Substitutions in a minibinder against a TlpA family reductase

The target is a TlpA family protein disulfide reductase.

Target sequence: MLLSCLPLAAHAQFQKTPWPSAQASPVIDLMDLQGQRWTNERLKGRTVVLNFWATWCAPCKEEMPSLQTLHELGGGEPVVMGVNVRETASHVKRYVQATGIGFPVALDPQGDLARRWGVSVYPTTFLIGPDGRVRWRIQGEVDWTGAEADRWLNSLSSARP

Starting binder sequence: QLRRLLRRYYRLVLRIARFFRRTMKFMREEGASEEERRAFERQMRRIFAEMRRRYKRERRRAQ

In silico complex, binder last:
């Protein structure tokens, strides 16, 4: 039977690994496209989903609906933030306006932030706990409205008994 | 109580639907392949199904 051809691609779309224990969590200090500054102090007490993406990245675009939905459902918990890598401000602003992405987007036009965070594939998403410590790196596409993502985010939120 | 829950659900669905419509329009304008567009549409369907499941769970808890 031809049972092995289809499901593996759908389920093997991401790799979830812990942030290296010997490595300090990078500092969050980001300016979004609306001019709002996002710092560790501002984010304290909230779980953060920090997503590195680009407009040419097909798997980034495939997960974007679920990421946008997570933002709409969450009421600020988790905080969803996008970092666009190596694209111009005008291109990214046009894309965000055209699609209606509602979560904060910061720019990384030189790739310096992606390098500091160890991003080598797209999308890469970091799950950051309420204490500001990076807990997980997720490389690849995720359904952010699915049961798996719910479990990850619930396990990080100290606001949830 | 039920009316407020249903209204909240519809507002969320409409906001997500707007995002989907605008993104599909952008994908067409940028020359996205038929495969990419179909994958996005499947994702859209999955998201709406999950929203419906969330609504049904909340409705049961409100009884």
């Amino acid at each position: 039977m031809l049972l092995s051809c289809l499901p593996l691609a759908a389920h093997a779309q991401f790799q979830k690994t812990p942030w290296p224990s010997a490595q300090a969590s990078p500092v969050i200090d980001l300016m979004d496209l609306q001019g709002q500054r996002w710092t560790n102090e501002r984010l304290k007490g909230r779980t953060v989903v920090l997503n590195f993406w680009a407009t040419w990245c097909a798997p980034c675009k495939e997960e974007m609906p679920s990421l946008q939905t997570l933002h709409e459902l969450g009421g600020g918990e988790p905080v969803v933030m996008g970092v666009n890598v190596r694209e111009t401000a005008s291109h990214v602003k046009r894309y965000v306006q055209a699609t209606g992405i509602g979560f904060p987007v910061a720019l990384d036009p030189q790739g310096d932030l992606a390098r500091r965070w160890g991003v080598s594939v797209y999308p890469t998403t970091f799950l950051i706990g309420p204490d500001g410590r990076v807990r997980w790196r997720i490389q690849g596409e995720v359904d952010w409205t699915g049961a798996e993502a719910d479990r990850w985010l619930n396990s990080l939120s100290s606001a949830r008994p | 109580q039920l009316r407020r829950l249903l209204r909240r659900y519809y507002r969320l669905v409409l906001r997500i639907a707007r995002f989907f419509r605008r993104t599909m329009k952008f994908m067409r304008e940028e020359g996205a392949s038929e495969e990419e567009r179909r994958a996005f549409e499947r994702q859209m369907r999955r998201i709406f199904a999950e929203m419906r499941r969330r609504y049904k769970r909340e409705r049961r808890r409100a009884q």

All structures and binding effects here are computed predictions, and experiments might show otherwise.

The first design carries I16E and E50N, which are predicted to harm binding. The binder's I16 lies against target Q68, T69 and E72, while its E50 only grazes target T145. The variant cannot be placed reliably on the target, perhaps because the new glutamate repels E72. The starting binder remains the parent sequence, the best so far and the basis for the next design.

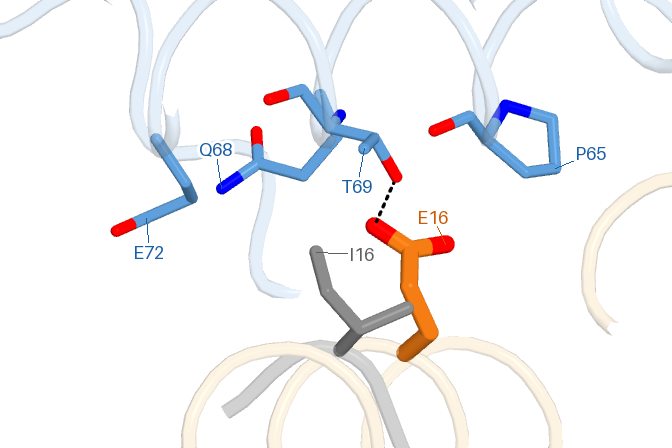
I16E beside target P65, Q68, T69 and E72, with the old side chain gray, the new one orange and target residues blue. Throughout, dashed lines are the polar contacts of just the one model drawn; the text counts only contacts that most of the models share.

With F20L and T23I, modelled binding moves downward from the parent sequence. Binder F20 rests on target P65, and binder T23 brushes target T99. No dependable binding mode emerges afterward. Aromatic rings stack well on proline, so losing this one may matter.

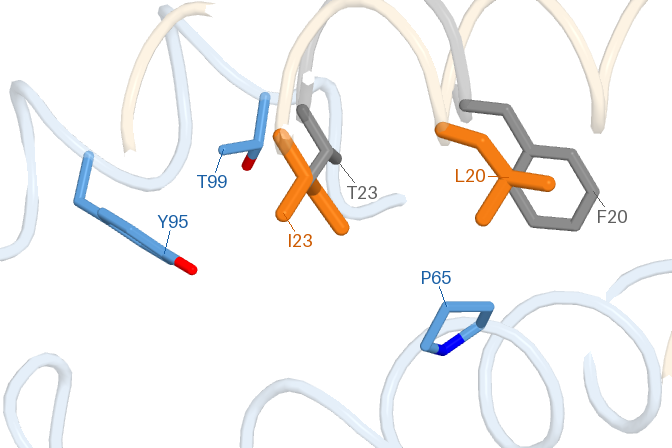
F20L and T23I with target P65, Y95 and T99.

F19L with I47M is expected to impair binding. Binder F19 covers target M64, P65, Q68 and T99 through I101, while binder I47 meets target P65, S66 and T69. Reshaping both side chains may spoil the fit around P65, although the new contacts are uncertain.

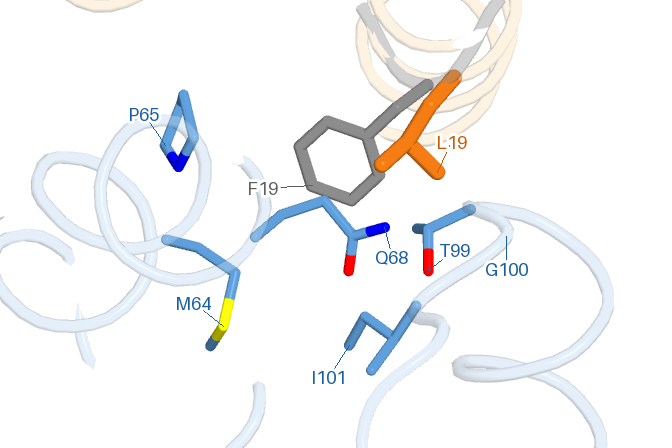
F19L overlaid on the parent pose, near target M64, P65, Q68 and T99.

For predicted binding, R15G with R22Q is harmful. Binder R15 forms a salt bridge with target E72, and binder R22 hydrogen bonds to the target backbone at Q97 and A98. The variant has no convincing placement. Glycine cannot make the bridge and tends to destabilize helices, while glutamine lacks arginine's reach and charge.

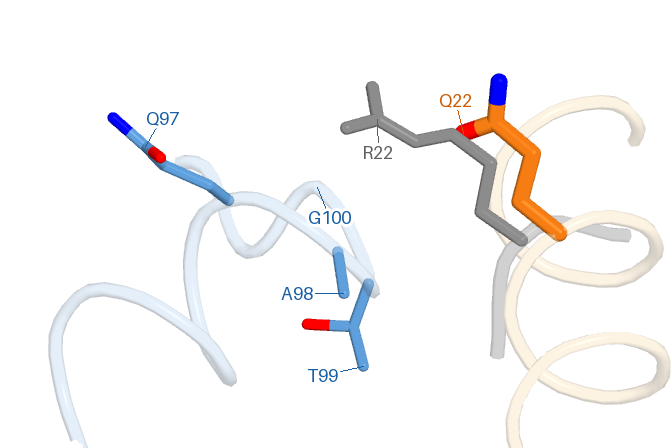
R22Q overlaid on the parent pose, near target Q97, A98 and T99.

After R22E and M51L, computed binding falls, and the arrangement of the complex is unclear. Binder M51 originally touches target T69 and L73. At binder position 22, glutamate cannot donate arginine's hydrogen bonds to the target backbone, a plausible cause of the decline.

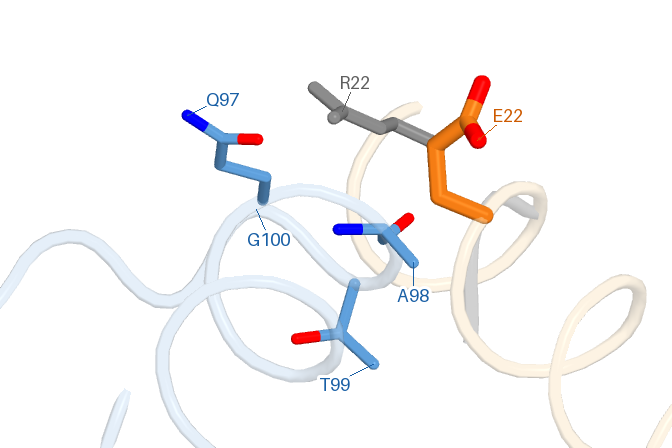
R22E overlaid on the parent pose, near target Q97, A98 and T99.

E36Y with R54G is expected to weaken binding. Binder E36 has no consistent partner, whereas binder R54 leans on target L73 and pairs with target D150. Glycine can supply neither interaction, which may explain why the variant finds no reliable position.

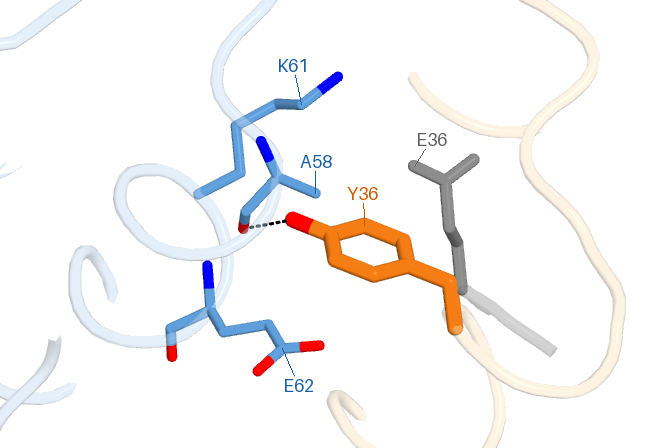
E36Y with target A58, K61 and E62.

L12Q with F26E is predicted to be detrimental. Binder L12 sits against target E72, and binder F26 against target Y95, A98 and T99. The new geometry is uncertain, but polar side chains presumably replace this hydrophobic packing poorly. The parent sequence is still the starting binder.

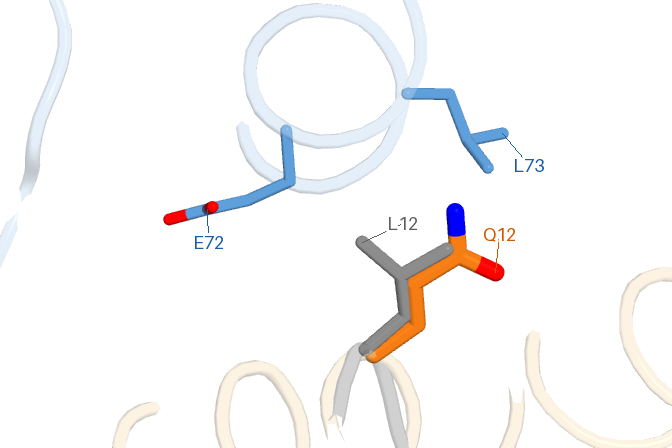
L12Q overlaid on the parent pose, near target E72 and L73.

With F26Y and A39N, modelled binding moves sharply upward. Binder Y26 keeps the ring's contacts with target Y95, A98 and T99, and binder N39 lightly touches target E62, where alanine had no steady partner. Elsewhere, binder E36 gains a salt bridge to target K61, and binder R54 a hydrogen bond to the target's T145 backbone. Binder F19 loses target T99, and binder Q43 its bond to the target's E62 backbone. Neither substitution can be credited alone, and both enter the parent sequence.

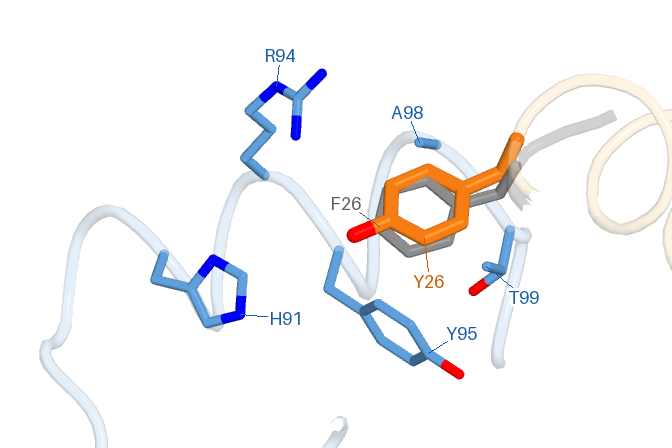
F26Y with target H91, R94, Y95, A98 and T99.

R22F with A62L is predicted to impair binding severely. Binder F22 lies on target Y95, A98 and T99 but gives up arginine's hydrogen bond to the Q97 backbone. The binder shifts, and its I16 leaves target T69 and E72. Binder position 62 makes no lasting contact either way, so R22F is the likelier cause.

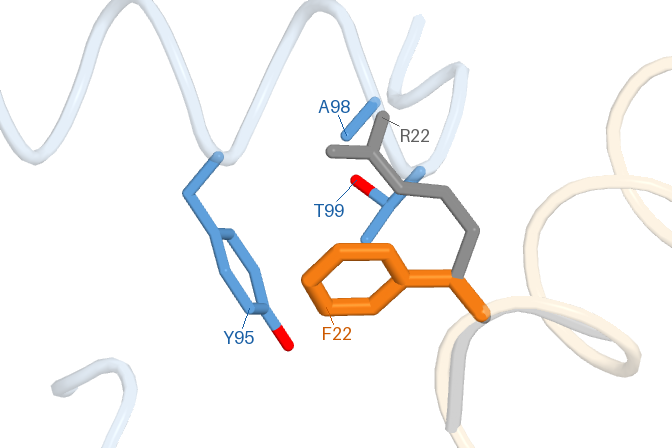
R22F near target Y95, A98 and T99, with the old binder overlaid on the new pose.

For computed binding, L12I with M51W is very harmful. Binder L12 contacts target E72 and L73, but I12 only skims E72. Binder W51 retains methionine's contacts with target T69 and L73, while binder R54 loses target L73 and T145. The bulky indole may crowd this neighboring arginine.

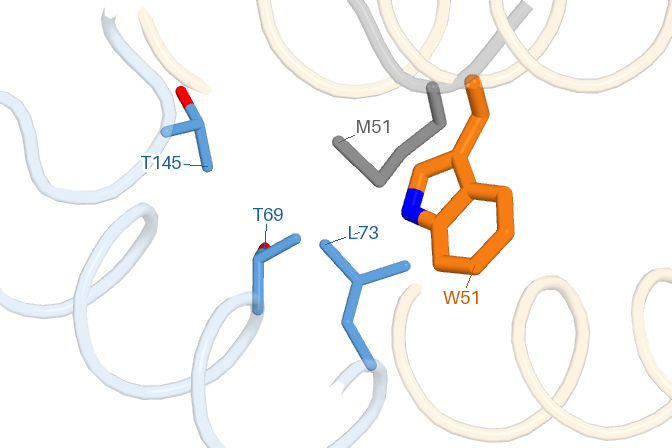
M51W with target T69, L73 and T145.

After R15W and Y26K, predicted binding drops steeply, leaving no trustworthy pose. The binder gives up both the charge that pairs with target E72 and the ring that covers target Y95, A98 and T99. Either loss could be responsible.

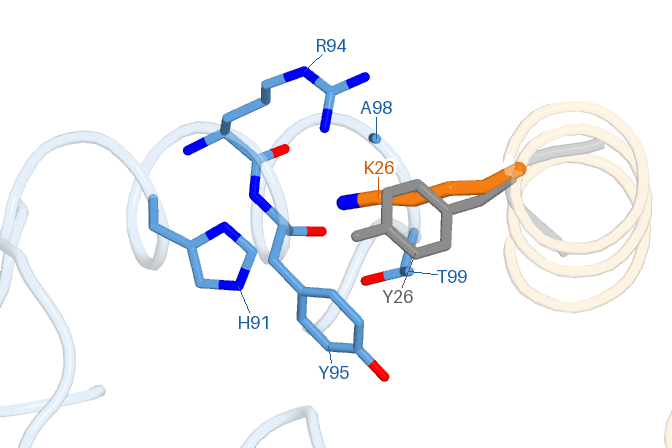
Y26K overlaid on the parent pose, near target Y95, A98 and T99.

M51L with R61A is predicted to improve binding. Binder L51 keeps target L73 but drops methionine's contact with target T69, and binder position 61 has no regular partner before or after. The contacts do not explain the gain. Both substitutions join the parent sequence, and the result suggests that R22E was the liability when paired with M51L earlier.

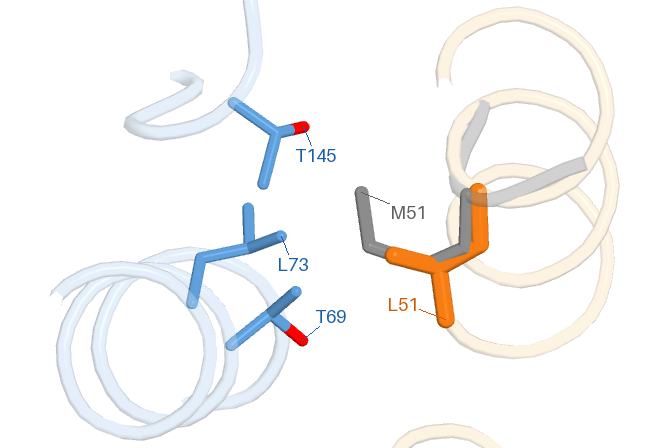
M51L with target T69, L73 and T145.

Q43K with E50N is predicted to be inconsequential. Binder position 43 trades a hydrogen bond to target E62 for a salt bridge to target E141. Binder N50 hydrogen bonds to target D143 and T145, where glutamate hardly made contact. However, binder E36 and R46 lose their salt bridges to target K61 and D143, possibly cancelling the gains.

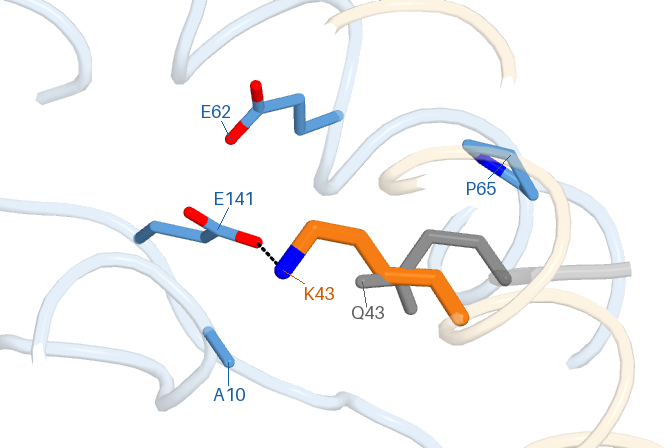
Q43K with target E62, P65 and E141.

With T23S and E50N, modelled binding moves neither up nor down. The smaller binder S23 loosens threonine's contact with target T99. Binder N50 again bonds to target D143 and T145, while binder R46 loses its bridge to D143, apparently another even exchange.

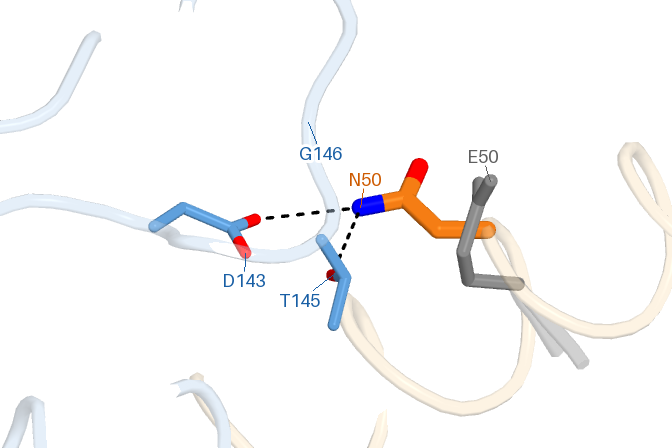
E50N with target D143, T145 and G146.

E50N with R53A is expected to make little difference to binding. Binder position 53 has no stable contact in either form. Binder N50 makes its hydrogen bonds again, but binder E36 loses its bridge to target K61. As in the previous two designs, binder R54 releases the target's T145 backbone, so N50 may replace interactions more than add them. None of these three designs is carried forward.

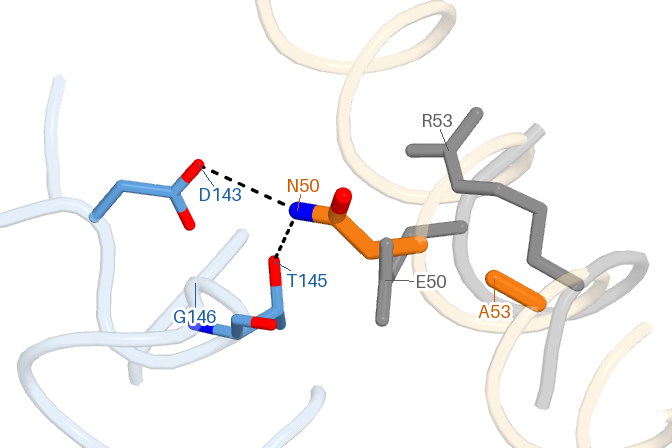
E50N and R53A with target D143, T145 and G146.

For predicted binding, F19L with N39Y is strongly detrimental. Binder L19 keeps target P65 and Q68 and adds M64 and T99, while binder Y39 reaches beyond target E62 to H11 and E141. Yet binder I16 loses target T69 and E72, binder R22 loses its bond to target Q97, and binder E36 approaches the like charge of target E62. The new contacts seem to come at the expense of more valuable ones.

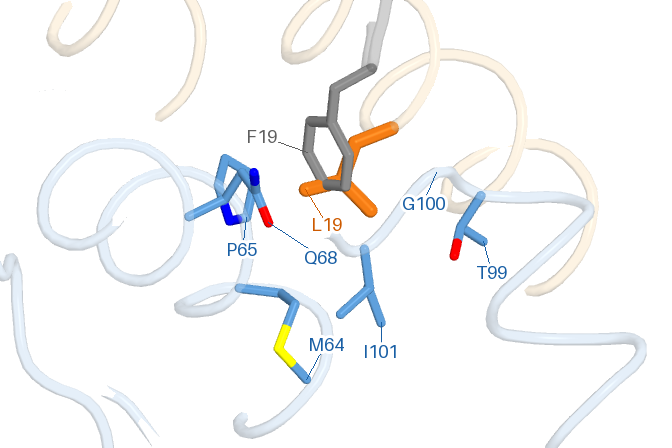
F19L with target M64, P65, Q68 and T99.

After R46T and E50P, computed binding falls far below that of the parent sequence, with no credible placement. Threonine cannot reproduce binder R46's salt bridge to target D143. Binder E50 scarcely meets target T145, but proline there probably distorts the binder's second helix.

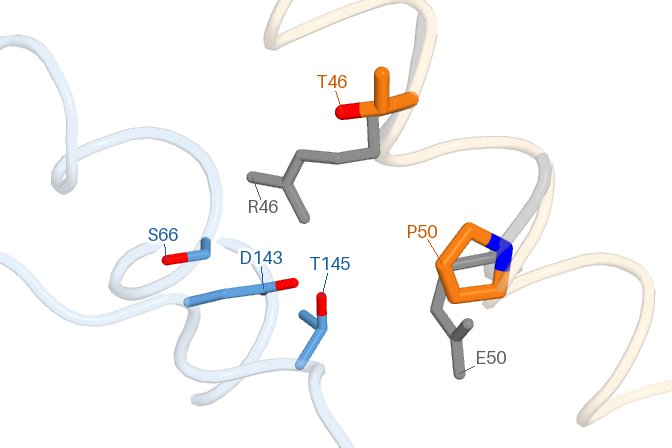
R46T and E50P with target S66, D143 and T145.

The best design overall carries F26Y, A39N, M51L and R61A, and is predicted to bind far better than the starting binder.

Final sequence: QLRRLLRRYYRLVLRIARFFRRTMKYMREEGASEEERRNFERQMRRIFAELRRRYKRERRAAQ

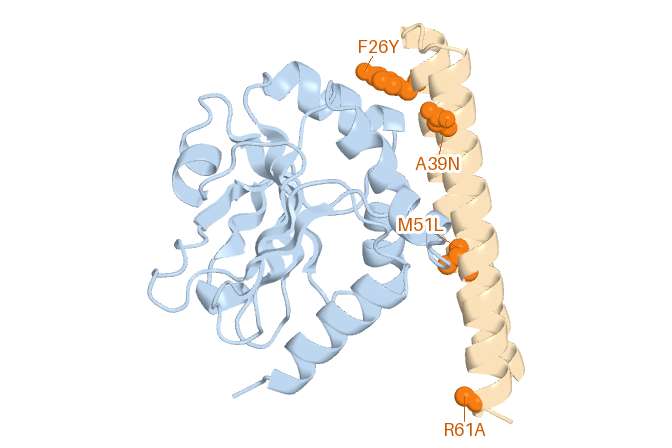
The final complex, with the target pale blue, the binder pale orange and the side chains changed by F26Y, A39N, M51L and R61A as orange spheres.

Against this target, the predictions favor two helices presenting a hydrophobic center with charged edges, though paired substitutions leave each position's role an inference. Binder F19, F40 and I47 gather around target P65, while aliphatic L12, I16 and L51 on the binder cover target T69, E72 and L73. Binder position 26 appears to need an aromatic ring against target Y95, A98 and T99, with tyrosine in the best design.

At the edges, the predictions favor binder arginines at 15, 46 and 54, facing target E72, D143 and D150, respectively. Binder R22 supplies hydrogen bonds to the target backbone at Q97 and A98, and binder E36 pairs with target K61. The predictions disfavor designs that remove these arginines, put charges at binder 16 or 26, replace the rings at 19 or 20 with leucine, enlarge 51 to tryptophan, or introduce glycine or proline into the helices. Extra contacts offer no expected benefit when they displace equally useful ones.